Scientist: Which surface does this antibody Fv cover on its target, an XRE family transcriptional regulator from Bacillaceae?

The target sequence: MLFTIGQSLRMLRFKKNLTQLEVARNIGISVNSLSRYENDERFPKKKVIEKLADFYGVEVNQILINAYTSEENGEGMN

The starting Fv: VH: EVQLVESGGGLVQPGGSLRLSCAASGFTFSDYFMSWVRQAPGKGPEWVANIFQDGSNKHYVDSVKGRFTISRDNAKNSLYLQMNSLRAEDTAVYYCARLLNVFLPIRYWGQGTLVTVSS VL: DIQMTQSPSSLSASVGDRVTVTCRASEFDYNFLNWYQQKPGKAPKVLIYAADKLQSGVPSRFSGSGSGTDFTLTISSLQPEDFATYYCQQVESIPTTFGQGTKLEIK

Backbone model:
Amino acid sequence: MLFTIGQSLRMLRFKKNLTQLEVARNIGISVNSLSRYENDERFPKKKVIEKLADFYGVEVNQILINAYTSEENGEGMN
Amino acid sequence: EVQLVESGGGLVQPGGSLRLSCAASGFTFSDYFMSWVRQAPGKGPEWVANIFQDGSNKHYVDSVKGRFTISRDNAKNSLYLQMNSLRAEDTAVYYCARLLNVFLPIRYWGQGTLVTVSS
Amino acid sequence: DIQMTQSPSSLSASVGDRVTVTCRASEFDYNFLNWYQQKPGKAPKVLIYAADKLQSGVPSRFSGSGSGTDFTLTISSLQPEDFATYYCQQVESIPTTFGQGTKLEIK
């Protein structure tokens, strides 16, 4: 199964056993913004992706690669 | 080959209800987001709703919230749109669409089914 | 919500012409912008994604460009089969939104 950026972010938060409020407060964004990112309602700004990667202790490319492994090929499937 | 076939369109009075279906084949249905996109006569397309692979999350355009419900049955390879409290502005061709990701283009569309809401 | 404004709303051109269509977003952080071609009675067909990437199977006479909020679809040498309506679409934010369309007609 291919993961979206929202699904990847939700998995990272779950691994840390944190609420959306706790994460949002830590990186300086609203809970509503984080909720929209995790639900694939809005693609996060680059700076927000960087803050999330730093907070979760992962590389930015790990978030983007996991979320978009087939994206570079368009709908590059079947 | 990927196929999406919509059905259930027709003429309905304002305030009425209609249920659209989309039969999918040629791919593993449960691996994909599905979407409804509509196009009013002479107008551009308008995204209506998304549903995630397992039905766990859904998105709607504001104009249909509370009136339309997107659902899927992965055992039947089918996507549905329940439309209640229909209005004249809901008149459009409704397309079933397959999405790998909500941030990517729609490559696969059905042929559409016409919904006309008129007295 | 991100609004997409296309121009022109229609244009006439001859086979062999170079044609450009523009699309402007009310706000935009990325290049998640698609271009579609639609012929009467048919569903739209994607031509360009991510502003400038050509979809597999689409002729190389189609190209996309742009950044920020302003984007352009170019047809370098118009063919008879290119007479259609063209739409841009942003997919950066829900609701994803399409432009109102540009109808390309034979002169």

Colleague: It covers the target's N-terminus, the loop from Asp40 to Lys45 with its flanking helix ends, and part of the C-terminal tail. Numbering is sequential along each chain, and I mark binder residues VH or VL. The structures and their effects on binding are a prediction model's presumably reasonable guesses, not measurements.

Scientist: What does VH Y108S/VL E92Y do?

Colleague: Predicted binding is essentially unchanged, so neither swap is kept. VH Tyr108 only grazes the target's tail, so serine gives up little. VL Tyr92 keeps the backbone hydrogen bond to target Phe43 and packs against Arg42 and Phe43, but the salt bridges from VL Glu92 and Asp29 to Arg42 disappear. Gains and losses may cancel.

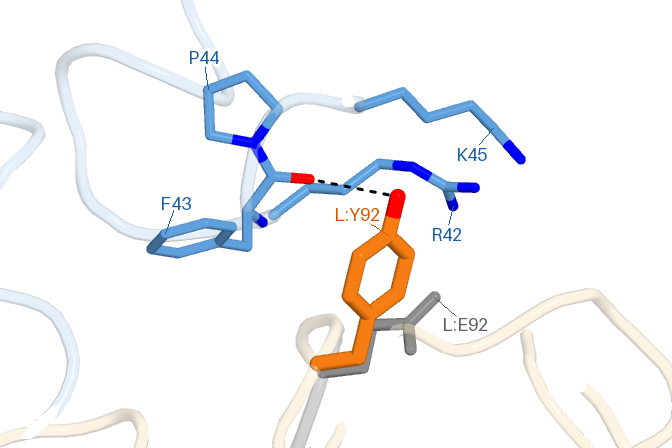
VL E92Y beside target Arg42, Phe43, Pro44 and Lys45, with the old side chain gray, the new one orange and the target's residues blue. Each close-up shows one of several predicted models, with close polar atoms joined by dashes; the discussion ignores those that don't recur across predictions.

Scientist: And VH Q53Y/VL I94L?

Colleague: Predicted affinity increases, and this becomes the working design. In CDR-H2, VH Tyr53 still rests on target Met1 and adds a hydrogen bond to Gln7. In CDR-L3, VL Leu94 repeats isoleucine's contacts with target Arg36 and Glu41. The new bond is a plausible cause, though the pairing prevents crediting either swap.

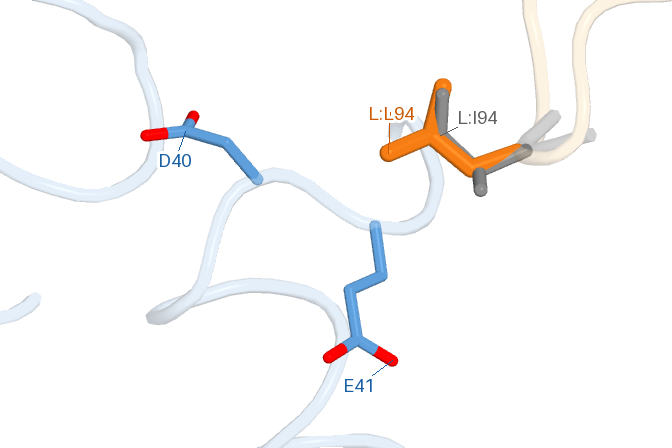
VL I94L with target Asp40 and Glu41.

Scientist: How about VH N57K/VL D29I?

Colleague: The calculation strongly disfavors it. VH Asn57 only brushes target Asn39, while VL Asp29 pairs with Arg42 and lies against Lys45. Isoleucine removes a negative charge that suits those basic neighbors. The variant cannot be placed reliably, however, so its contacts are unknown.

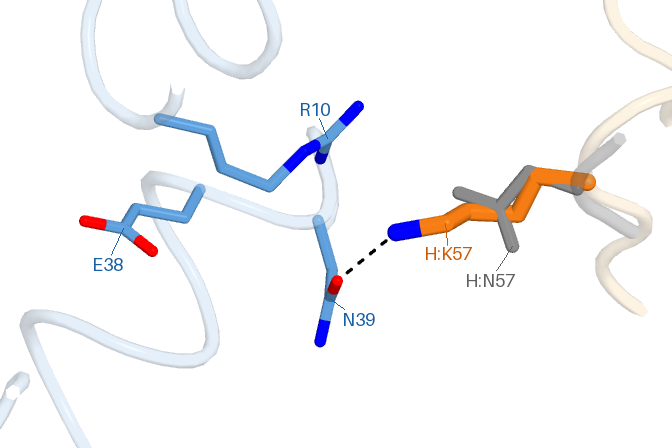
VH N57K with target Arg10, Glu38 and Asn39.

Scientist: What happens with VH Y108E/VL S93R?

Colleague: It is expected to hurt badly. VH Tyr108 lies against Asn78 at the target's very end, and VL Ser93 sits near Arg36, Glu41 and Arg42. No dependable complex emerges, but a long, positive side chain near those arginines could bring crowding and repulsion.

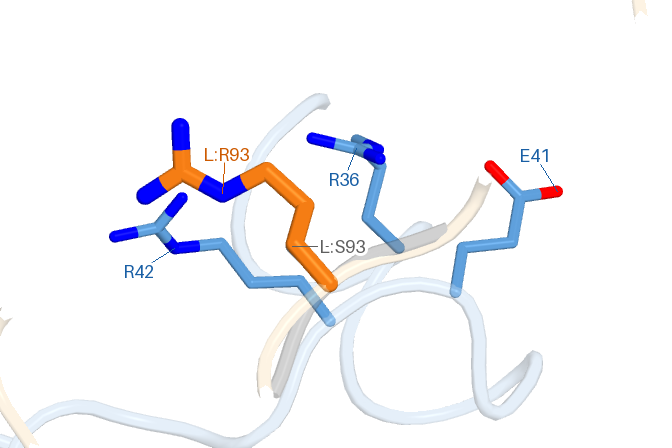
VL S93R, laid onto the earlier design's pose, with target Arg36, Glu41 and Arg42.

Scientist: And VL S93T alone?

Colleague: Predicted binding is reduced, and the binding mode becomes uncertain. Serine's faint contacts don't explain that. Threonine keeps the hydroxyl but branches next to the backbone, so perhaps CDR-L3 needs something small and unbranched here.

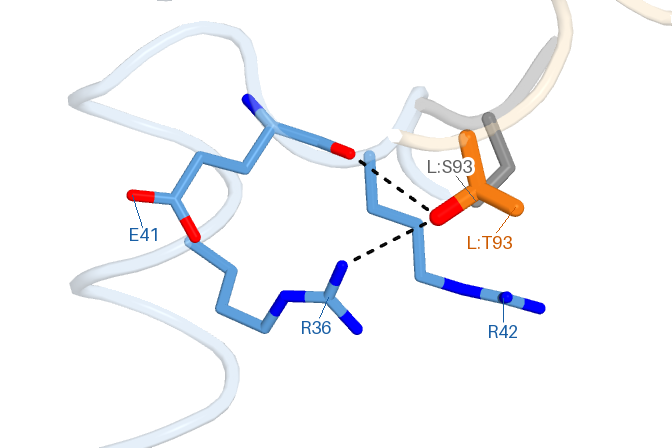
VL S93T with target Arg36, Glu41 and Arg42.

Scientist: What about VH F103Y/VL D29G?

Colleague: Predicted affinity decreases sharply. VH Phe103, in CDR-H3, nestles among target Ile5, Tyr68 and the stretch from Asp40 to Phe43. An added hydroxyl may find neither room nor a partner there, while glycine removes VL Asp29's salt bridge and may loosen CDR-L1. With no trustworthy structure, either could be responsible.

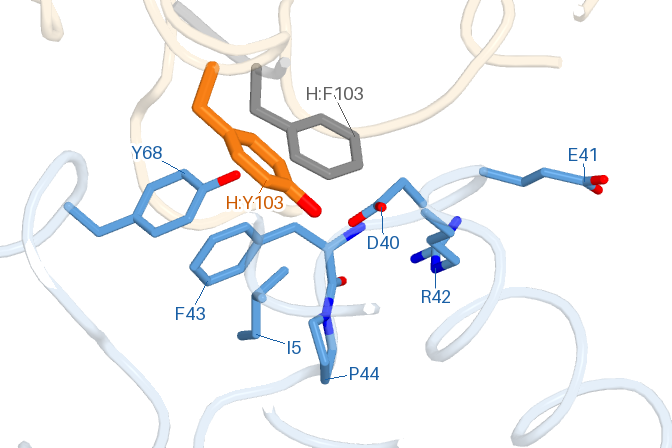
VH F103Y, laid onto the earlier design's pose, with target Ile5, Asp40 to Pro44, and Tyr68.

Scientist: How does VH N57K/N101P fare?

Colleague: It is predicted to be very damaging. VH Asn101 hydrogen-bonds to the backbone of target Phe3 and packs against Thr4 and Ala67. Proline cannot donate a hydrogen bond and might bend CDR-H3. The new arrangement is unresolved, and N57K appears in another disfavored variant, so it may contribute.

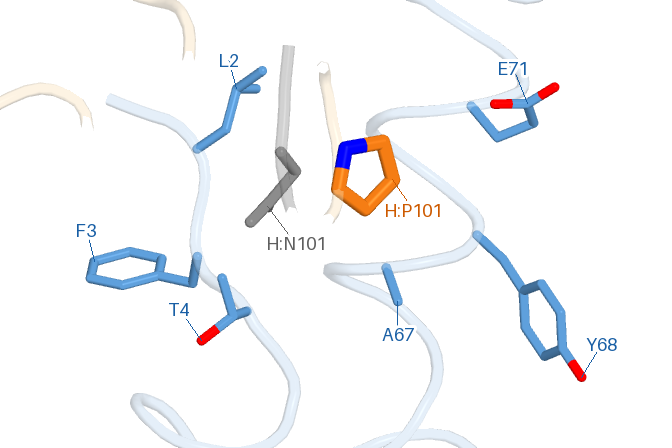
VH N101P with target Leu2, Phe3, Thr4, Ala67, Tyr68 and Glu71.

Scientist: What of VH F103L/VL Y49L?

Colleague: Predicted binding is greatly reduced, with no clear placement on the target. VL Tyr49, a framework residue, merely skims target Glu72 and Gly74. I suspect VH position 103 more, since leucine is hydrophobic but lacks the broad, flat ring that fills that site.

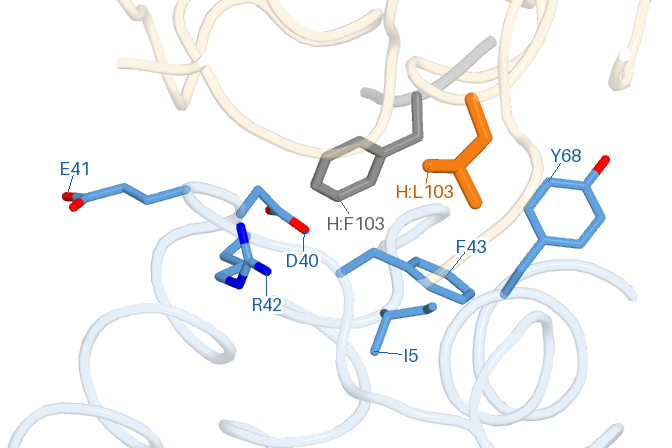
VH F103L with target Ile5, Asp40 to Phe43, and Tyr68.

Scientist: And VH Y53F?

Colleague: That is expected to hurt. Without the hydroxyl, the hydrogen bond to target Gln7 goes, and the ring no longer packs on Met1. As this is a single swap, it suggests that the hydroxyl helps seat the ring.

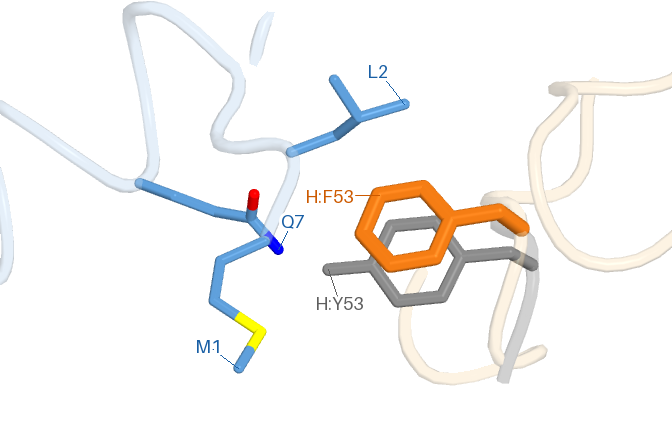
VH Y53F with target Met1, Leu2 and Gln7.

Scientist: What does VL E92P/L94F do?

Colleague: It is heavily disfavored by the calculation. These positions hold the target loop backbone to backbone, VL Glu92 with Phe43 and VL Leu94 with Glu41. Proline restricts the backbone and phenylalanine adds bulk, so either could upset that pairing, though the variant's geometry is too uncertain to tell.

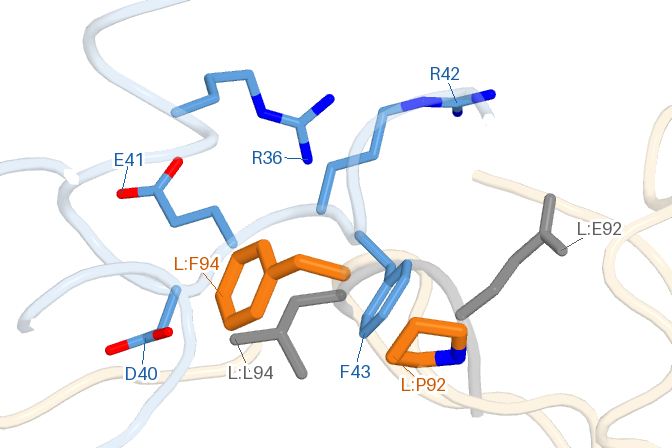
VL E92P/L94F, laid onto the earlier design's pose, with target Arg36 and Asp40 to Phe43.

Scientist: And VH Y53F/F103L?

Colleague: Predicted affinity decreases steeply, and no convincing complex forms. Y53F alone, which loses the bond to target Gln7, costs less. The extra damage therefore points to VH Leu103, probably fitting poorly among target Ile5, Phe43 and Tyr68.

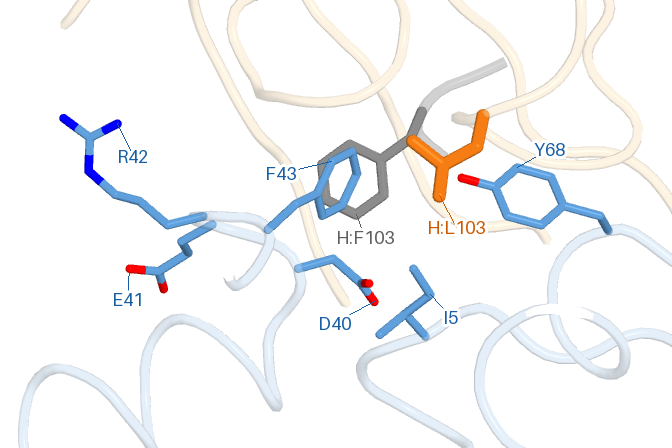
VH F103L with target Ile5, Asp40 to Phe43, and Tyr68.

Scientist: How about VH F52Y?

Colleague: It is predicted to be advantageous and joins the working design. In CDR-H2, VH Phe52 packs against target Thr4 and Asp40. Tyrosine stays against Asp40 and adds a hydrogen bond to it. A hydroxyl suits a carboxylate, which likely outweighs the lost packing on Thr4 and between VH His59 and Asp40.

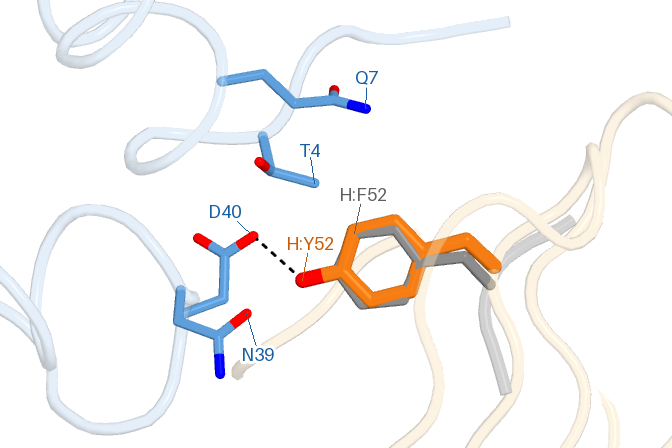
VH F52Y with target Thr4, Gln7, Asn39 and Asp40.

Scientist: What happens with VH V102P?

Colleague: Predicted binding is reduced. VH Val102 packs against target Thr4 and Asp40, and its backbone hydrogen-bonds to Tyr68. Proline loses that bond and most of the packing, and VH Asn101 lets go of target Phe3. New bonds to target Asn39 and Met77 apparently don't make up for a disturbed CDR-H3.

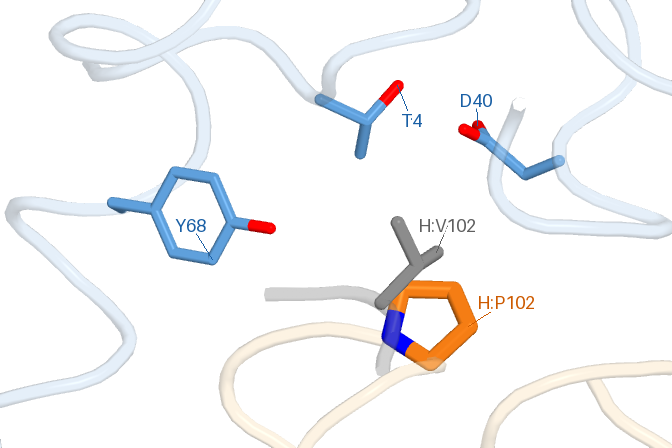
VH V102P with target Thr4, Asp40 and Tyr68.

Scientist: And VH L100F/F103D?

Colleague: That is expected to hurt severely. VH Leu100 rests on target Leu2, where a ring might be cramped. Aspartate at VH 103 would replace extensive packing with a negative charge near target Asp40 and Glu41. Both are inferences, since the variant has no reliable fit.

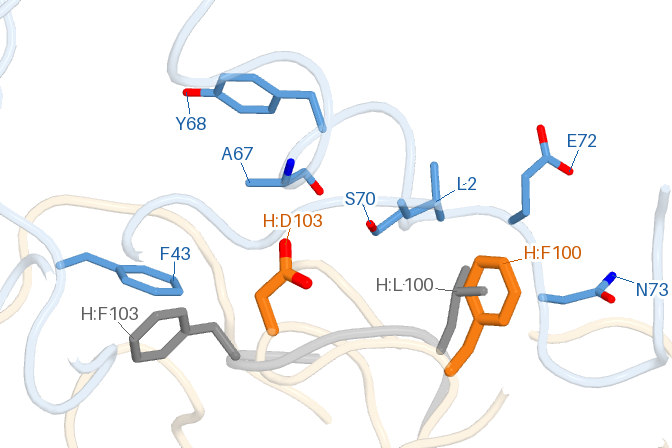
VH L100F/F103D with target Leu2, Phe43, Ala67, Tyr68, Ser70, Glu72 and Asn73.

Scientist: What about VL F32P?

Colleague: It is predicted to be tolerated, without a gain, so it isn't kept. The CDR-L1 ring's packing against target Phe43 and Tyr68 vanishes, as do VL Asp29's salt bridge and VL Tyr30's bond to target Pro44. VH His59 and Asn101 gain some packing, but the contacts don't really explain the small cost.

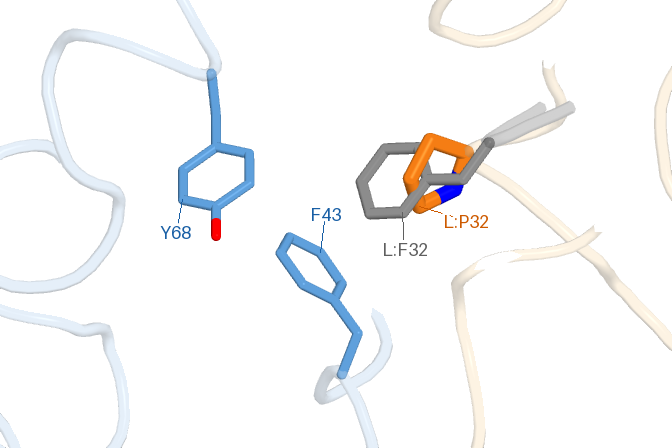
VL F32P with target Phe43 and Tyr68.

Scientist: How does VL D29S/L94R fare?

Colleague: Predicted affinity decreases greatly, leaving the binding mode unsettled. Serine gives up the charge pairing with target Arg42. Arginine might seem suited to target Glu41, but it could repel Arg36 or disturb the backbone bonds that VL Leu94 makes to both.

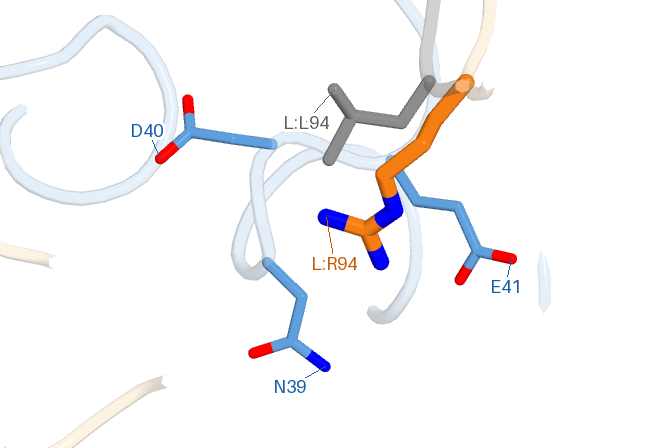
VL L94R with target Asn39, Asp40 and Glu41.

Scientist: And VH Y52I/VL L94S?

Colleague: The calculation disfavors it by a wide margin and offers no credible complex. Isoleucine lacks both the ring and the hydroxyl that meet target Asp40. Serine could keep the backbone bonds at VL 94 but offers little to pack against target Glu41. Either loss may matter.

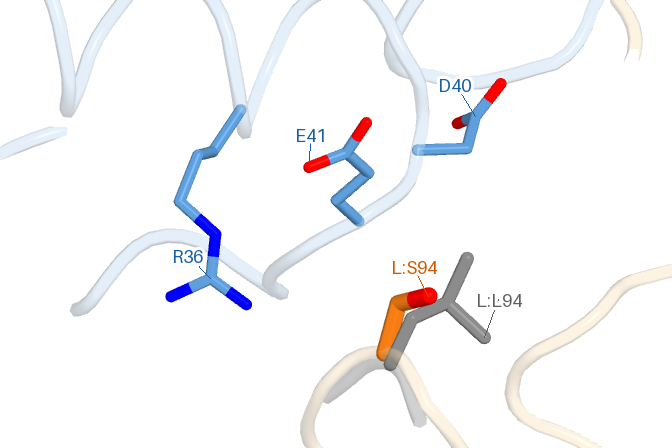
VL L94S with target Arg36, Asp40 and Glu41.

Scientist: What does VL E92L/T96Y do?

Colleague: It is expected to help, and both swaps are carried forward. In this working design, VL Glu92's only steady contact is its backbone bond to target Phe43. Leucine keeps that and packs against Arg42, as VL Ser93 now does too, though VL Asp29 leaves Lys45. VL 96 has no lasting target contact before or after, so any effect would be indirect, and the swaps' shares are unknown.

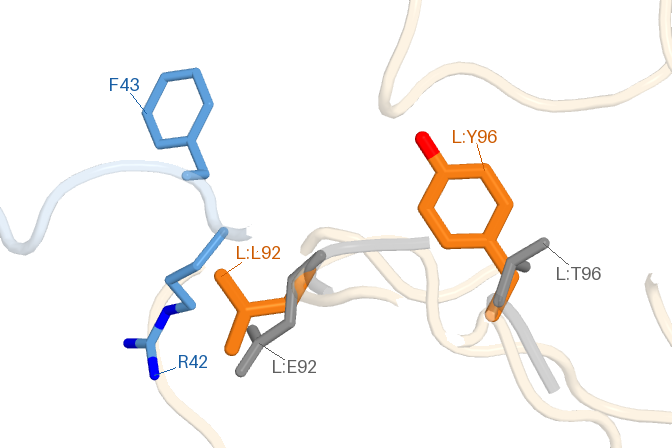
VL E92L/T96Y with target Arg42 and Phe43.

Scientist: Which design comes out best overall?

Colleague: That one, carrying VH F52Y/Q53Y and VL E92L/I94L/T96Y. Its predicted binding is much improved over the start, with moderate confidence in the interface.

Its sequence: VH: EVQLVESGGGLVQPGGSLRLSCAASGFTFSDYFMSWVRQAPGKGPEWVANIYYDGSNKHYVDSVKGRFTISRDNAKNSLYLQMNSLRAEDTAVYYCARLLNVFLPIRYWGQGTLVTVSS VL: DIQMTQSPSSLSASVGDRVTVTCRASEFDYNFLNWYQQKPGKAPKVLIYAADKLQSGVPSRFSGSGSGTDFTLTISSLQPEDFATYYCQQVLSLPYTFGQGTKLEIK

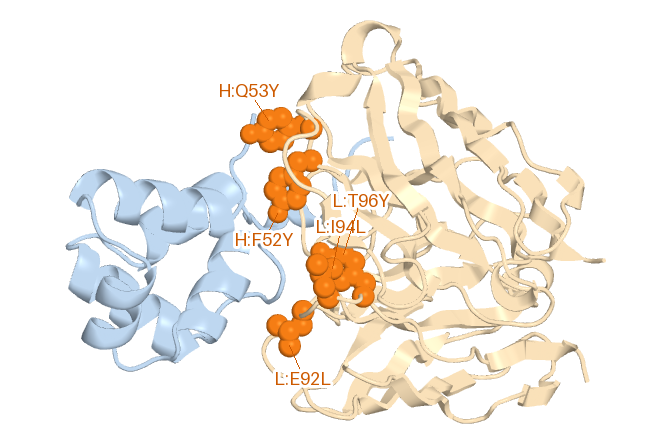
The whole final complex, with the target pale blue, the binder pale orange and side chains that differ from the start as orange spheres.

Scientist: So what does this target want from a binder?

Colleague: The predictions favor phenylalanine at VH 103, among target Ile5, Phe43 and Tyr68, with VH Asn101 and Val102 preserving the neighboring hydrogen bonds. They favor tyrosine at VH 52, bonding to target Asp40, and at VH 53, against Met1, although its bond to Gln7 is absent from the final model.

Along the target's Glu41 to Phe43 stretch, they favor CDR-L3 backbone pairing, with leucines at VL 92 and 94 and a small serine between them. VL Tyr30, never swapped, covers target Phe43 to Lys46.

They argue against proline at VH 102, threonine at VL 93 and removing the VH 53 hydroxyl. On less direct evidence, since those swaps come in pairs, avoid replacing VH Phe103 or VL Asp29, and avoid lysine at VH 57, proline at VH 101 or VL 92, and arginine, phenylalanine or serine at VL 94.